# Binding a helix and a strand edge of an Asanoa Lrp/AsnC domain

An aspartate stands on a helix among greasy side chains, with arginines further along and an exposed strand edge beside it. This is our site on the Lrp/AsnC ligand binding domain-containing protein from Asanoa, and our binder is a 90-residue minibinder.

Target: MSGEVEAVVLVWLNHTKDAPCLEAYLARRPEVVDAWWVAADSDAVVRVRCQDMAALDGLVRGLRHHAGAGRTLTHLVLRPFDLHRSRSWHEPLGSHPVTTHVVATAAALH

Starting binder: GLTLENVTVDWDGVELDYTEVTIYFDEDGSLILSVEDSDGDTTEYSFSKYAEIVPDTDDPDVILHVKLADNVDMYVLEKDGKSKIRFVTN

Co-folded model of the target and the binder:
Amino acid sequence: MSGEVEAVVLVWLNHTKDAPCLEAYLARRPEVVDAWWVAADSDAVVRVRCQDMAALDGLVRGLRHHAGAGRTLTHLVLRPFDLHRSRSWHEPLGSHPVTTHVVATAAALH
Amino acid sequence: GLTLENVTVDWDGVELDYTEVTIYFDEDGSLILSVEDSDGDTTEYSFSKYAEIVPDTDDPDVILHVKLADNVDMYVLEKDGKSKIRFVTN
């Protein structure tokens, strides 16, 4: 796990009223690549990319302390699929290709 | 599951200390690392359900070795009453 770490974090809020707190927390964290409210057992799914595991641990703790998360479950990305090697011959890497795809977790199968 | 107290988790050279760590497989077969910090808050980390326990080791301090991916191994070590979890990326 040397270098950058990616994870998908499932978030259960303590109360629905905490939704603005979660949104505000996520909006100020540069580690957050994507986030969704989901139709699943968990309330939200957050994709993150952190410098190391200490940064990830701090972010997840912040969800609990500052964002109203009563529970979190963090899926560490061990090896991503290489689905994003194709890009148009004129499209820079910074444009919005399909790199934001997040595979739904088993929790969505209730 | 395996529960360890006062554990250092070494994430490929980045060490974090926890008051308690529980290692178990959930109902889908995913390896779960549940860590408790000094505030009593727990955080769960989930790994691939294709995690595989490696049964043999030459190191007498290693009590559990799990292969999480082709390039990622987890070791649980106990020596002199101290516990450590070490993740190694190859």

That aspartate is the target's Asp57. Every change alters the binder, and each variant is compared with the baseline, the best design so far. All structures and outcomes here are model predictions, untested by experiment.

## The helix face and its flanks

Q: The binder's Asp37 and Glu44 form salt bridges with target Arg61 and Arg71, respectively. Judge the D37N, E44Q variant: does predicted binding drop?

A: No, it holds steady, and the baseline stays. Both bridges vanish and the binder settles differently, but Gln44 keeps the backbone pairing with target Thr74. The bridges seem dispensable here.

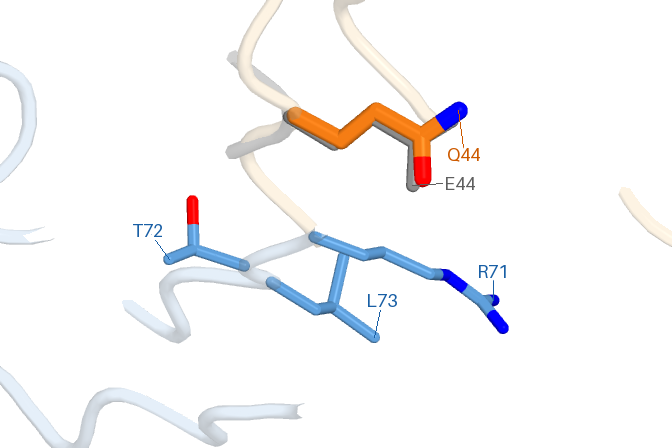
E44Q beside target Arg71, Thr72 and Leu73, with the old side chain gray, the new one orange and target residues blue. Dashes in these pictures mark polar contacts in a single prediction; the discussion ignores those that don't recur across predictions.

Q: The binder's Thr43 rests against target Val60. Would T43Y bind better or worse than the baseline?

A: Far better, the model predicts, and it becomes the baseline. Tyr43 lies across target Asp57, Val60 and Arg61 and hydrogen-bonds to Asp57. The ring probably covers helix surface that threonine cannot reach.

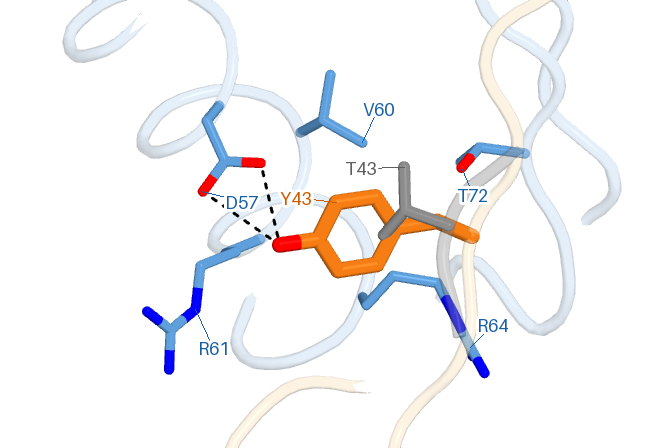
T43Y with target Asp57, Val60, Arg61 and Arg64.

Q: The binder's Val14 touches target Asp52 and Ala54, and its Phe47 touches Leu76. Do V14F and F47Y together weaken binding?

A: Yes, severely in the prediction, so we discard them. No reliable bound arrangement emerges. A ring at 14 may be too bulky, or a hydroxyl at 47 unwelcome beside leucine.

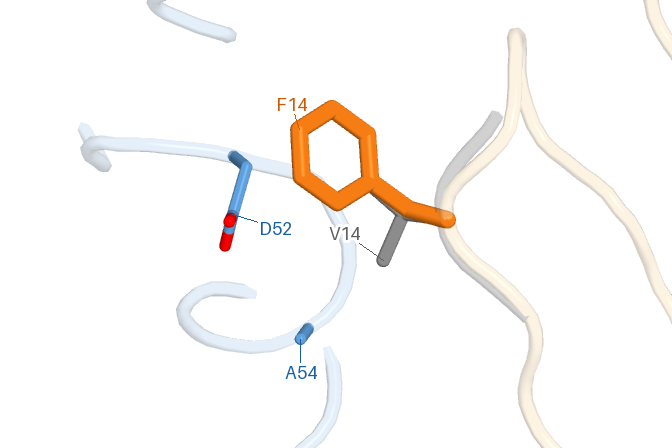
V14F overlaid on the earlier pose, by target Asp52 and Ala54.

Q: The binder's Asp37 now meets target Arg61 and His65, while its Tyr50 has no lasting contact. Does the D37Q, Y50N variant lose affinity?

A: No, it gains predicted affinity, and both changes carry forward. Gln37 stays against Arg61 and hydrogen-bonds to target Asp57, while Asn50 stays clear. A long, neutral amide plausibly suits this aspartate, though the changes are not separated.

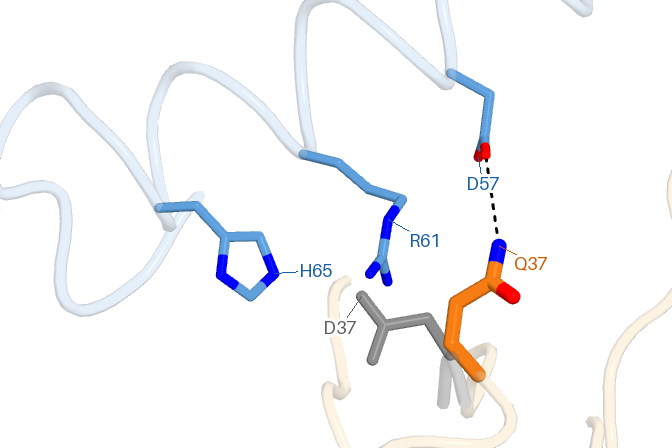
D37Q with target Asp57, Arg61 and His65.

Q: The binder's Tyr18 and Tyr45 both hydrogen-bond to target Asp57, and Tyr45 also nestles among Met53, Leu56, Thr74 and Leu76. Does Y18G with Y45S leave affinity intact?

A: No, predicted affinity collapses, and the baseline stands. The model cannot place the binder with confidence. Removing both rings likely empties the middle of the interface.

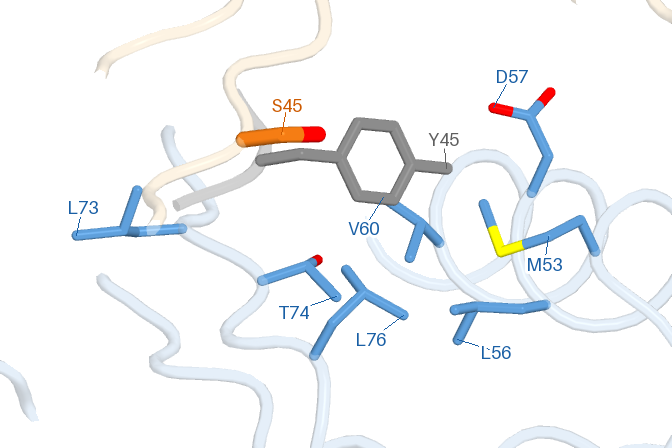
Y45S overlaid on the earlier pose, among target Met53, Leu56, Asp57, Thr74 and Leu76.

Q: The binder's Thr57 sits in a loop, off the interface. Is T57V going to bind worse?

A: No, about equally by computation, and it is not kept. Valine is similar in size and makes no lasting contact either.

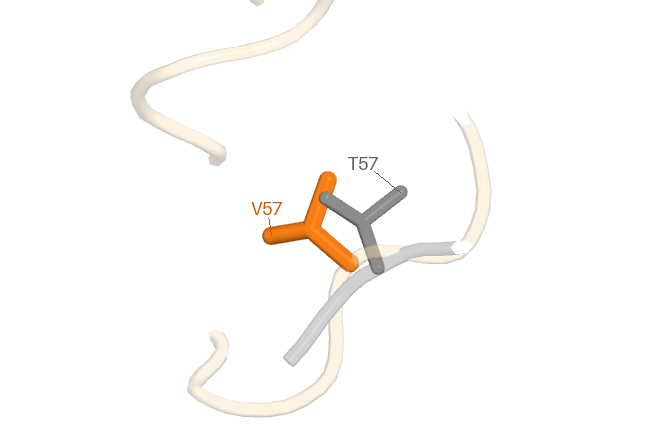
T57V, with the old binder laid onto the new pose and no target residue nearby.

Q: The binder's Val14 touches target Asp52 and Ala54, and its Tyr18 bonds to Asp57. Judge the V14K, Y18N variant: does binding drop?

A: Yes, predicted binding drops, and we set it aside. Lys14 brings positive charge near target Arg61, Asn18 loses touch, and the binder moves, taking its Leu16 off the helix. Repulsion and the missing ring may both contribute.

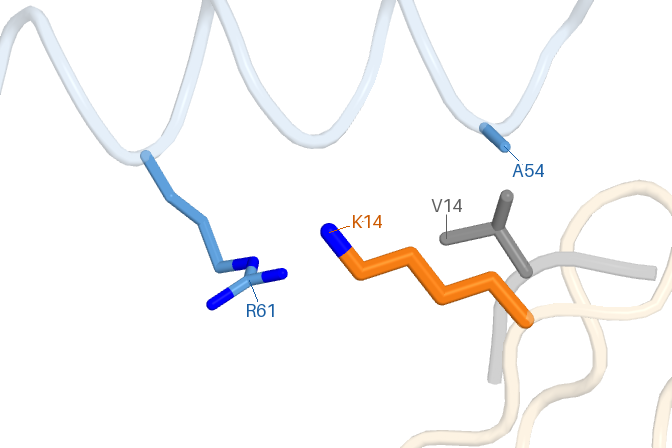
V14K by target Ala54 and Arg61, with the old binder laid onto the new pose.

## Behind the contact surface

Q: The binder's own His65 has no regular partner on the target. Would H65Y bind better or worse than the baseline?

A: Neither; the prediction is about the same, and the baseline stays. Tyr65 also stays clear. A hydrogen bond appears from binder Asn71 to the backbone of target Leu78, without evident benefit.

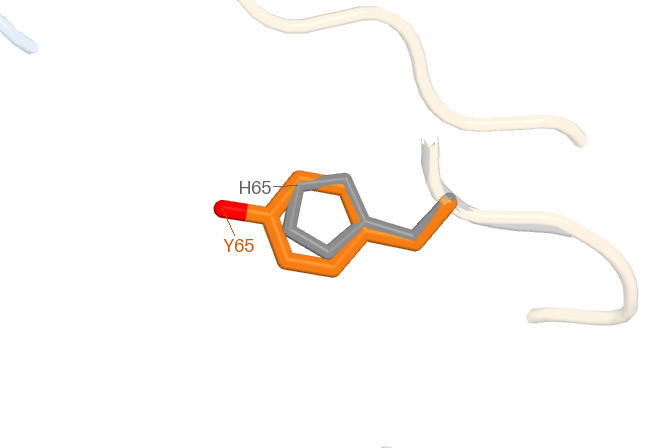
H65Y, with the old binder laid onto the new pose and no target residue nearby.

Q: The binder's Leu31, like its His65, lies off the interface. Does L31V with H65Y weaken binding?

A: No, it strengthens predicted binding, and both join the baseline. Neither new residue engages the target, and the same Asn71 bond appears. Since H65Y alone is neutral, Val31 or the combination seems responsible, though the contacts do not explain how.

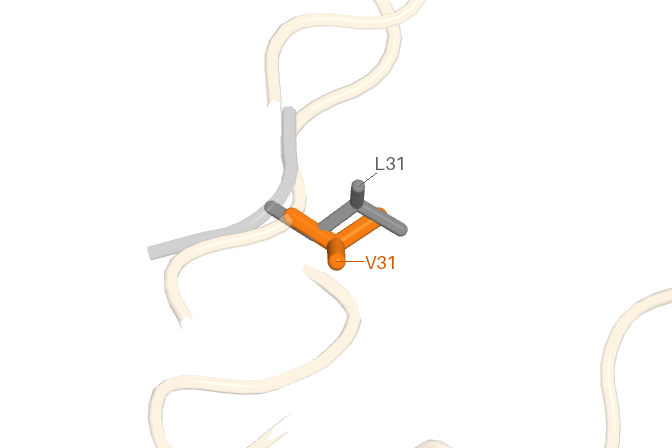
L31V, with no target residue close enough to draw.

## The centre and rim of the interface

Q: The binder's Tyr43 now spans target Asp57, Val60, Arg61 and Arg64. Does the Y43Q variant lose affinity?

A: Yes, much predicted affinity is lost, so tyrosine stays. Gln43 still bonds to Asp57 and touches Val60, but leaves both arginines. The hydrogen bond apparently cannot substitute for the ring's broad surface.

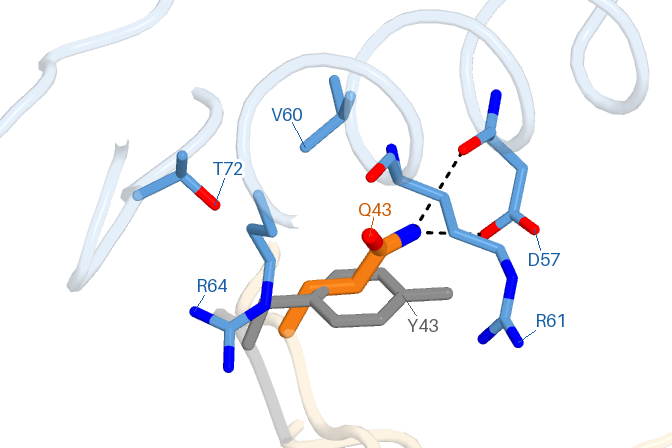
Y43Q with target Asp57, Val60, Arg61 and Arg64.

Q: The binder's Gln37 bonds to target Asp57 and leans on Arg61, while its Val54 is away from the interface. Does Q37D with V54I leave affinity intact?

A: No, modelled affinity drops, and neither is kept. Asp37 regains the Arg61 salt bridge but gives up the Asp57 bond, and binder Tyr43 loses target Arg64. That looks a poor trade, although Ile54 could act indirectly.

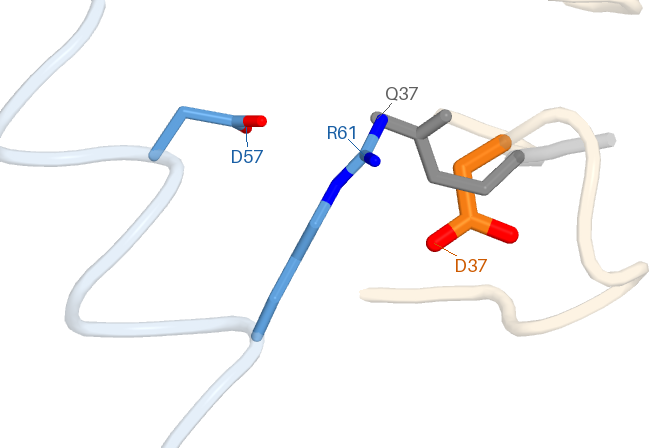
Q37D with target Asp57 and Arg61.

Q: The binder's Tyr45 lies among target Met53, Leu56, Thr74 and Leu76 and bonds to Asp57. Is Y45N going to bind worse?

A: Yes, far worse in the model, and it is rejected. No dependable complex is found. This lone change suggests that a small polar residue cannot fill the greasy patch between helix and strand.

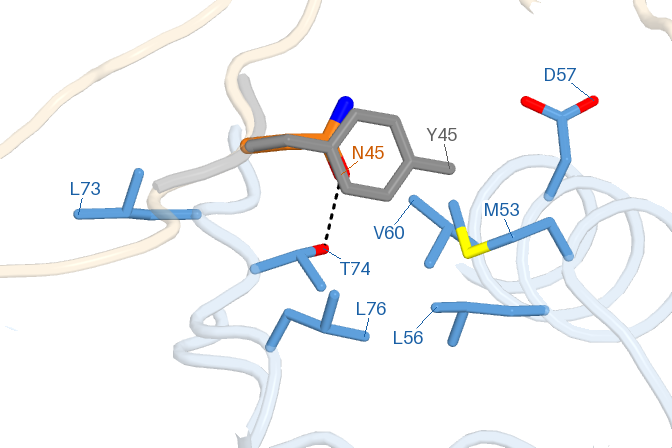
Y45N with target Met53, Leu56, Asp57, Thr74 and Leu76.

Q: The binder's Leu68 only grazes target Leu78. Judge the L68Y variant: does binding drop?

A: Yes, computed binding drops, so leucine stays. Tyr68 finds no lasting partner. So faint a contact explains little; perhaps leucine supports the binder's own fold.

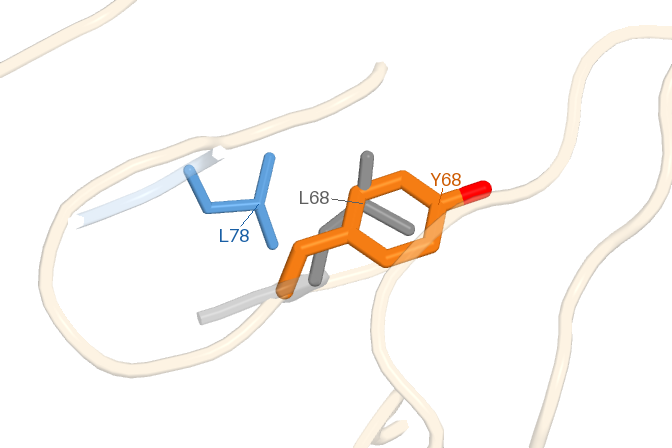
L68Y by target Leu78, with the old binder laid onto the new pose.

Q: The binder's Gln37 meets target Asp57 and Arg61, and its Leu68 brushes Leu78. Would Q37D with L68M bind better or worse than the baseline?

A: Far worse, by prediction, and we keep neither. Asp37 again swaps the Asp57 bond for a salt bridge, Met68 makes no contact, and binder Asn71 loses its bond to Leu78. The damage may come from both sites.

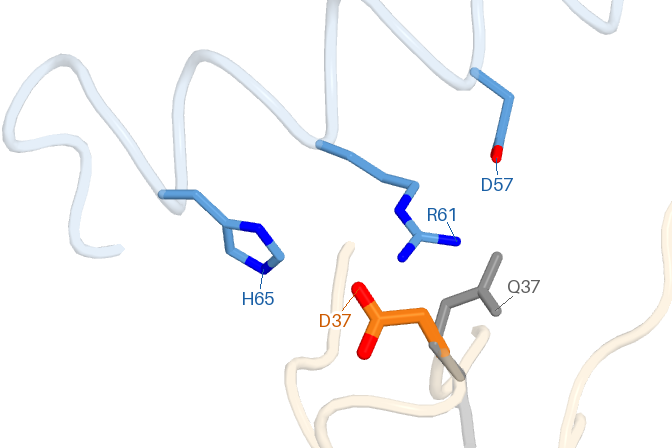
Q37D with target Asp57, Arg61 and His65.

Q: The binder's Ile23 sits apart from the target, unlike its Gln37 at Asp57 and Arg61. Does I23V with Q37D weaken binding?

A: Yes, greatly in the model, and the baseline holds. Val23 stays clear, Asp37 repeats its swap, and binder Asp41 and Tyr43 come off target Arg64. Q37D never appears alone, but its recurring losses suggest that an acid here is unwelcome near Asp57.

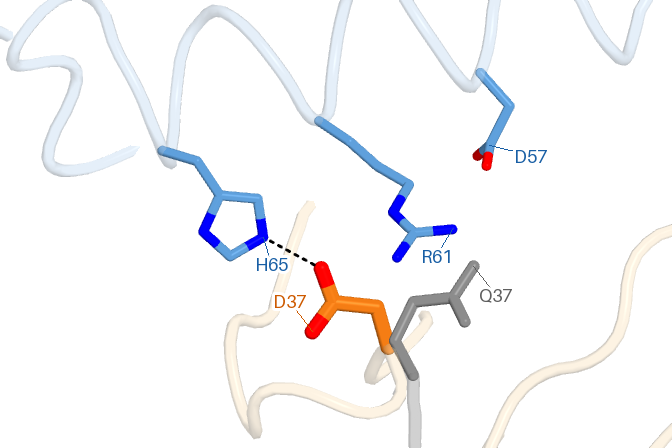
Q37D beside target Asp57, Arg61 and His65.

Q: The binder's Glu5 has no lasting contact, and its Leu68 skims target Leu78. Does the E5K, L68M variant lose affinity?

A: Yes, predicted affinity is lost, and both are dropped. Neither new residue engages the target. Binder Trp11 leaves target Leu76 and binder Asn71 loses its Leu78 bond, hinting at an indirect disturbance.

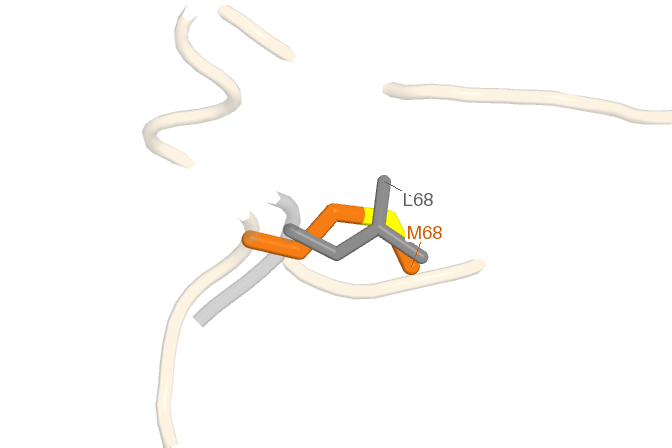
L68M, with the old binder laid onto the new pose and no target residue nearby.

## The strand edge and neighbouring helix

Q: The binder's Ser46 pairs with the backbone of target Thr74 and Leu76 and bonds to His75; its Asn71 meets Leu78 and Arg79. Does S46H with N71S leave affinity intact?

A: No, predicted affinity falls sharply, so neither stays. His46 keeps serine's contacts, while Ser71 merely brushes Leu78. The lost loop contacts may matter, but histidine's bulk could also cost something.

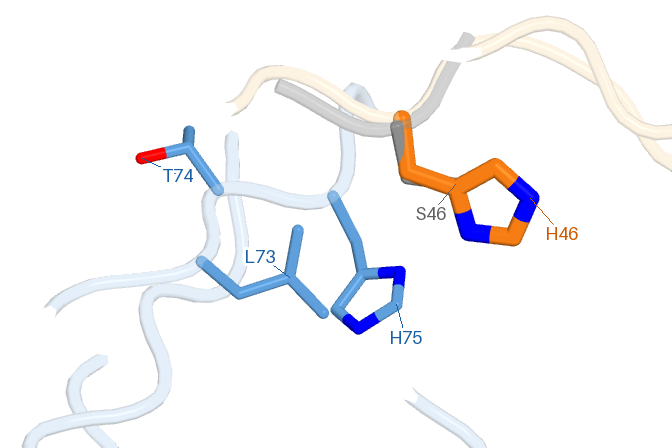
S46H with target Leu73, Thr74 and His75.

Q: The binder's Leu16 covers target Met53, Ala54 and Asp57, and its Phe47 covers Leu76. Is the L16Y, F47E variant going to bind worse?

A: Yes, it is expected to bind far worse, and is discarded. The binder repositions: Tyr16 moves to target Arg61, Glu47 leaves Leu76, and binder Asp12 approaches the like-charged target Asp52. Losing hydrophobic cover at both places is a likely cause.

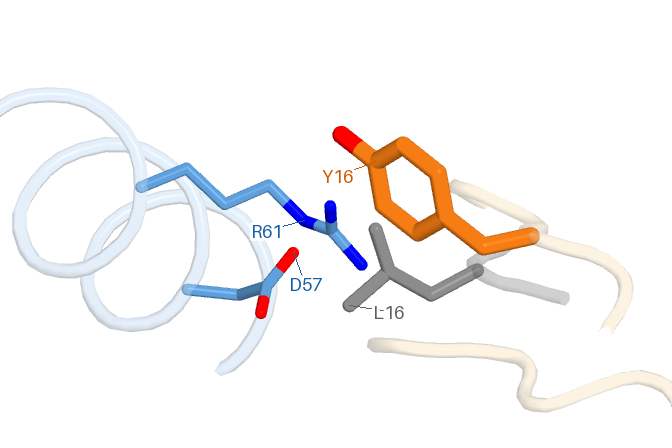
L16Y by target Asp57 and Arg61, with the old binder laid onto the new pose.

Q: The binder's Tyr43 bonds to target Asp57 and spans Val60, Arg61 and Arg64; its Asp70 just reaches Arg79. Judge the Y43F, D70T variant: does binding drop?

A: Yes, steeply in the prediction, and the baseline remains. Phe43 keeps much of the packing but loses the Asp57 bond and Arg61, while Thr70 is as marginal as before. The hydroxyl probably matters, though D70T may share the blame.

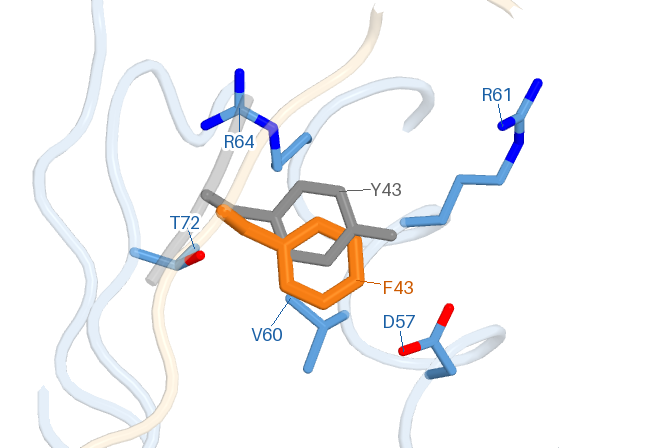
Y43F with target Asp57, Val60, Arg61 and Arg64.

## The whole interface

The best design carries L31V, D37Q, T43Y, Y50N and H65Y. It is predicted to bind far better than the start, with a confidently modelled interface.

Final binder: GLTLENVTVDWDGVELDYTEVTIYFDEDGSVILSVEQSDGDTYEYSFSKNAEIVPDTDDPDVILYVKLADNVDMYVLEKDGKSKIRFVTN

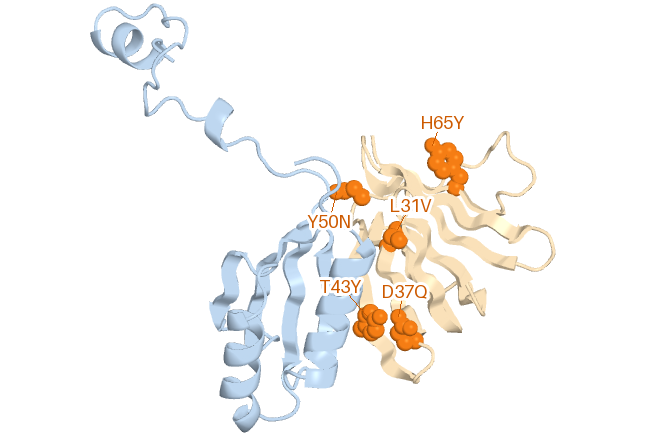
The final complex, target pale blue and binder pale orange, with side chains that differ from the start as orange spheres.

The predictions favor surrounding target Asp57 with neutral hydrogen-bond donors: binder Tyr18, Gln37, Tyr43 and Tyr45. The firmest evidence is for the tyrosines at 43, lying along the helix, and 45, filling the patch beside target Met53, Leu56 and Leu76. Binder residues 44 and 46 pair with the target's strand edge through their backbones.

Around that centre, the predictions favor compact hydrophobic residues at binder positions 14 and 16, phenylalanine at 47, leucine at 68 and asparagine at 71, though most of this evidence comes from paired changes. They argue against small or flexible polar replacements for the central rings, against bulk or positive charge at 14, and against an acid at 37 that wins a salt bridge at the cost of the bond to target Asp57.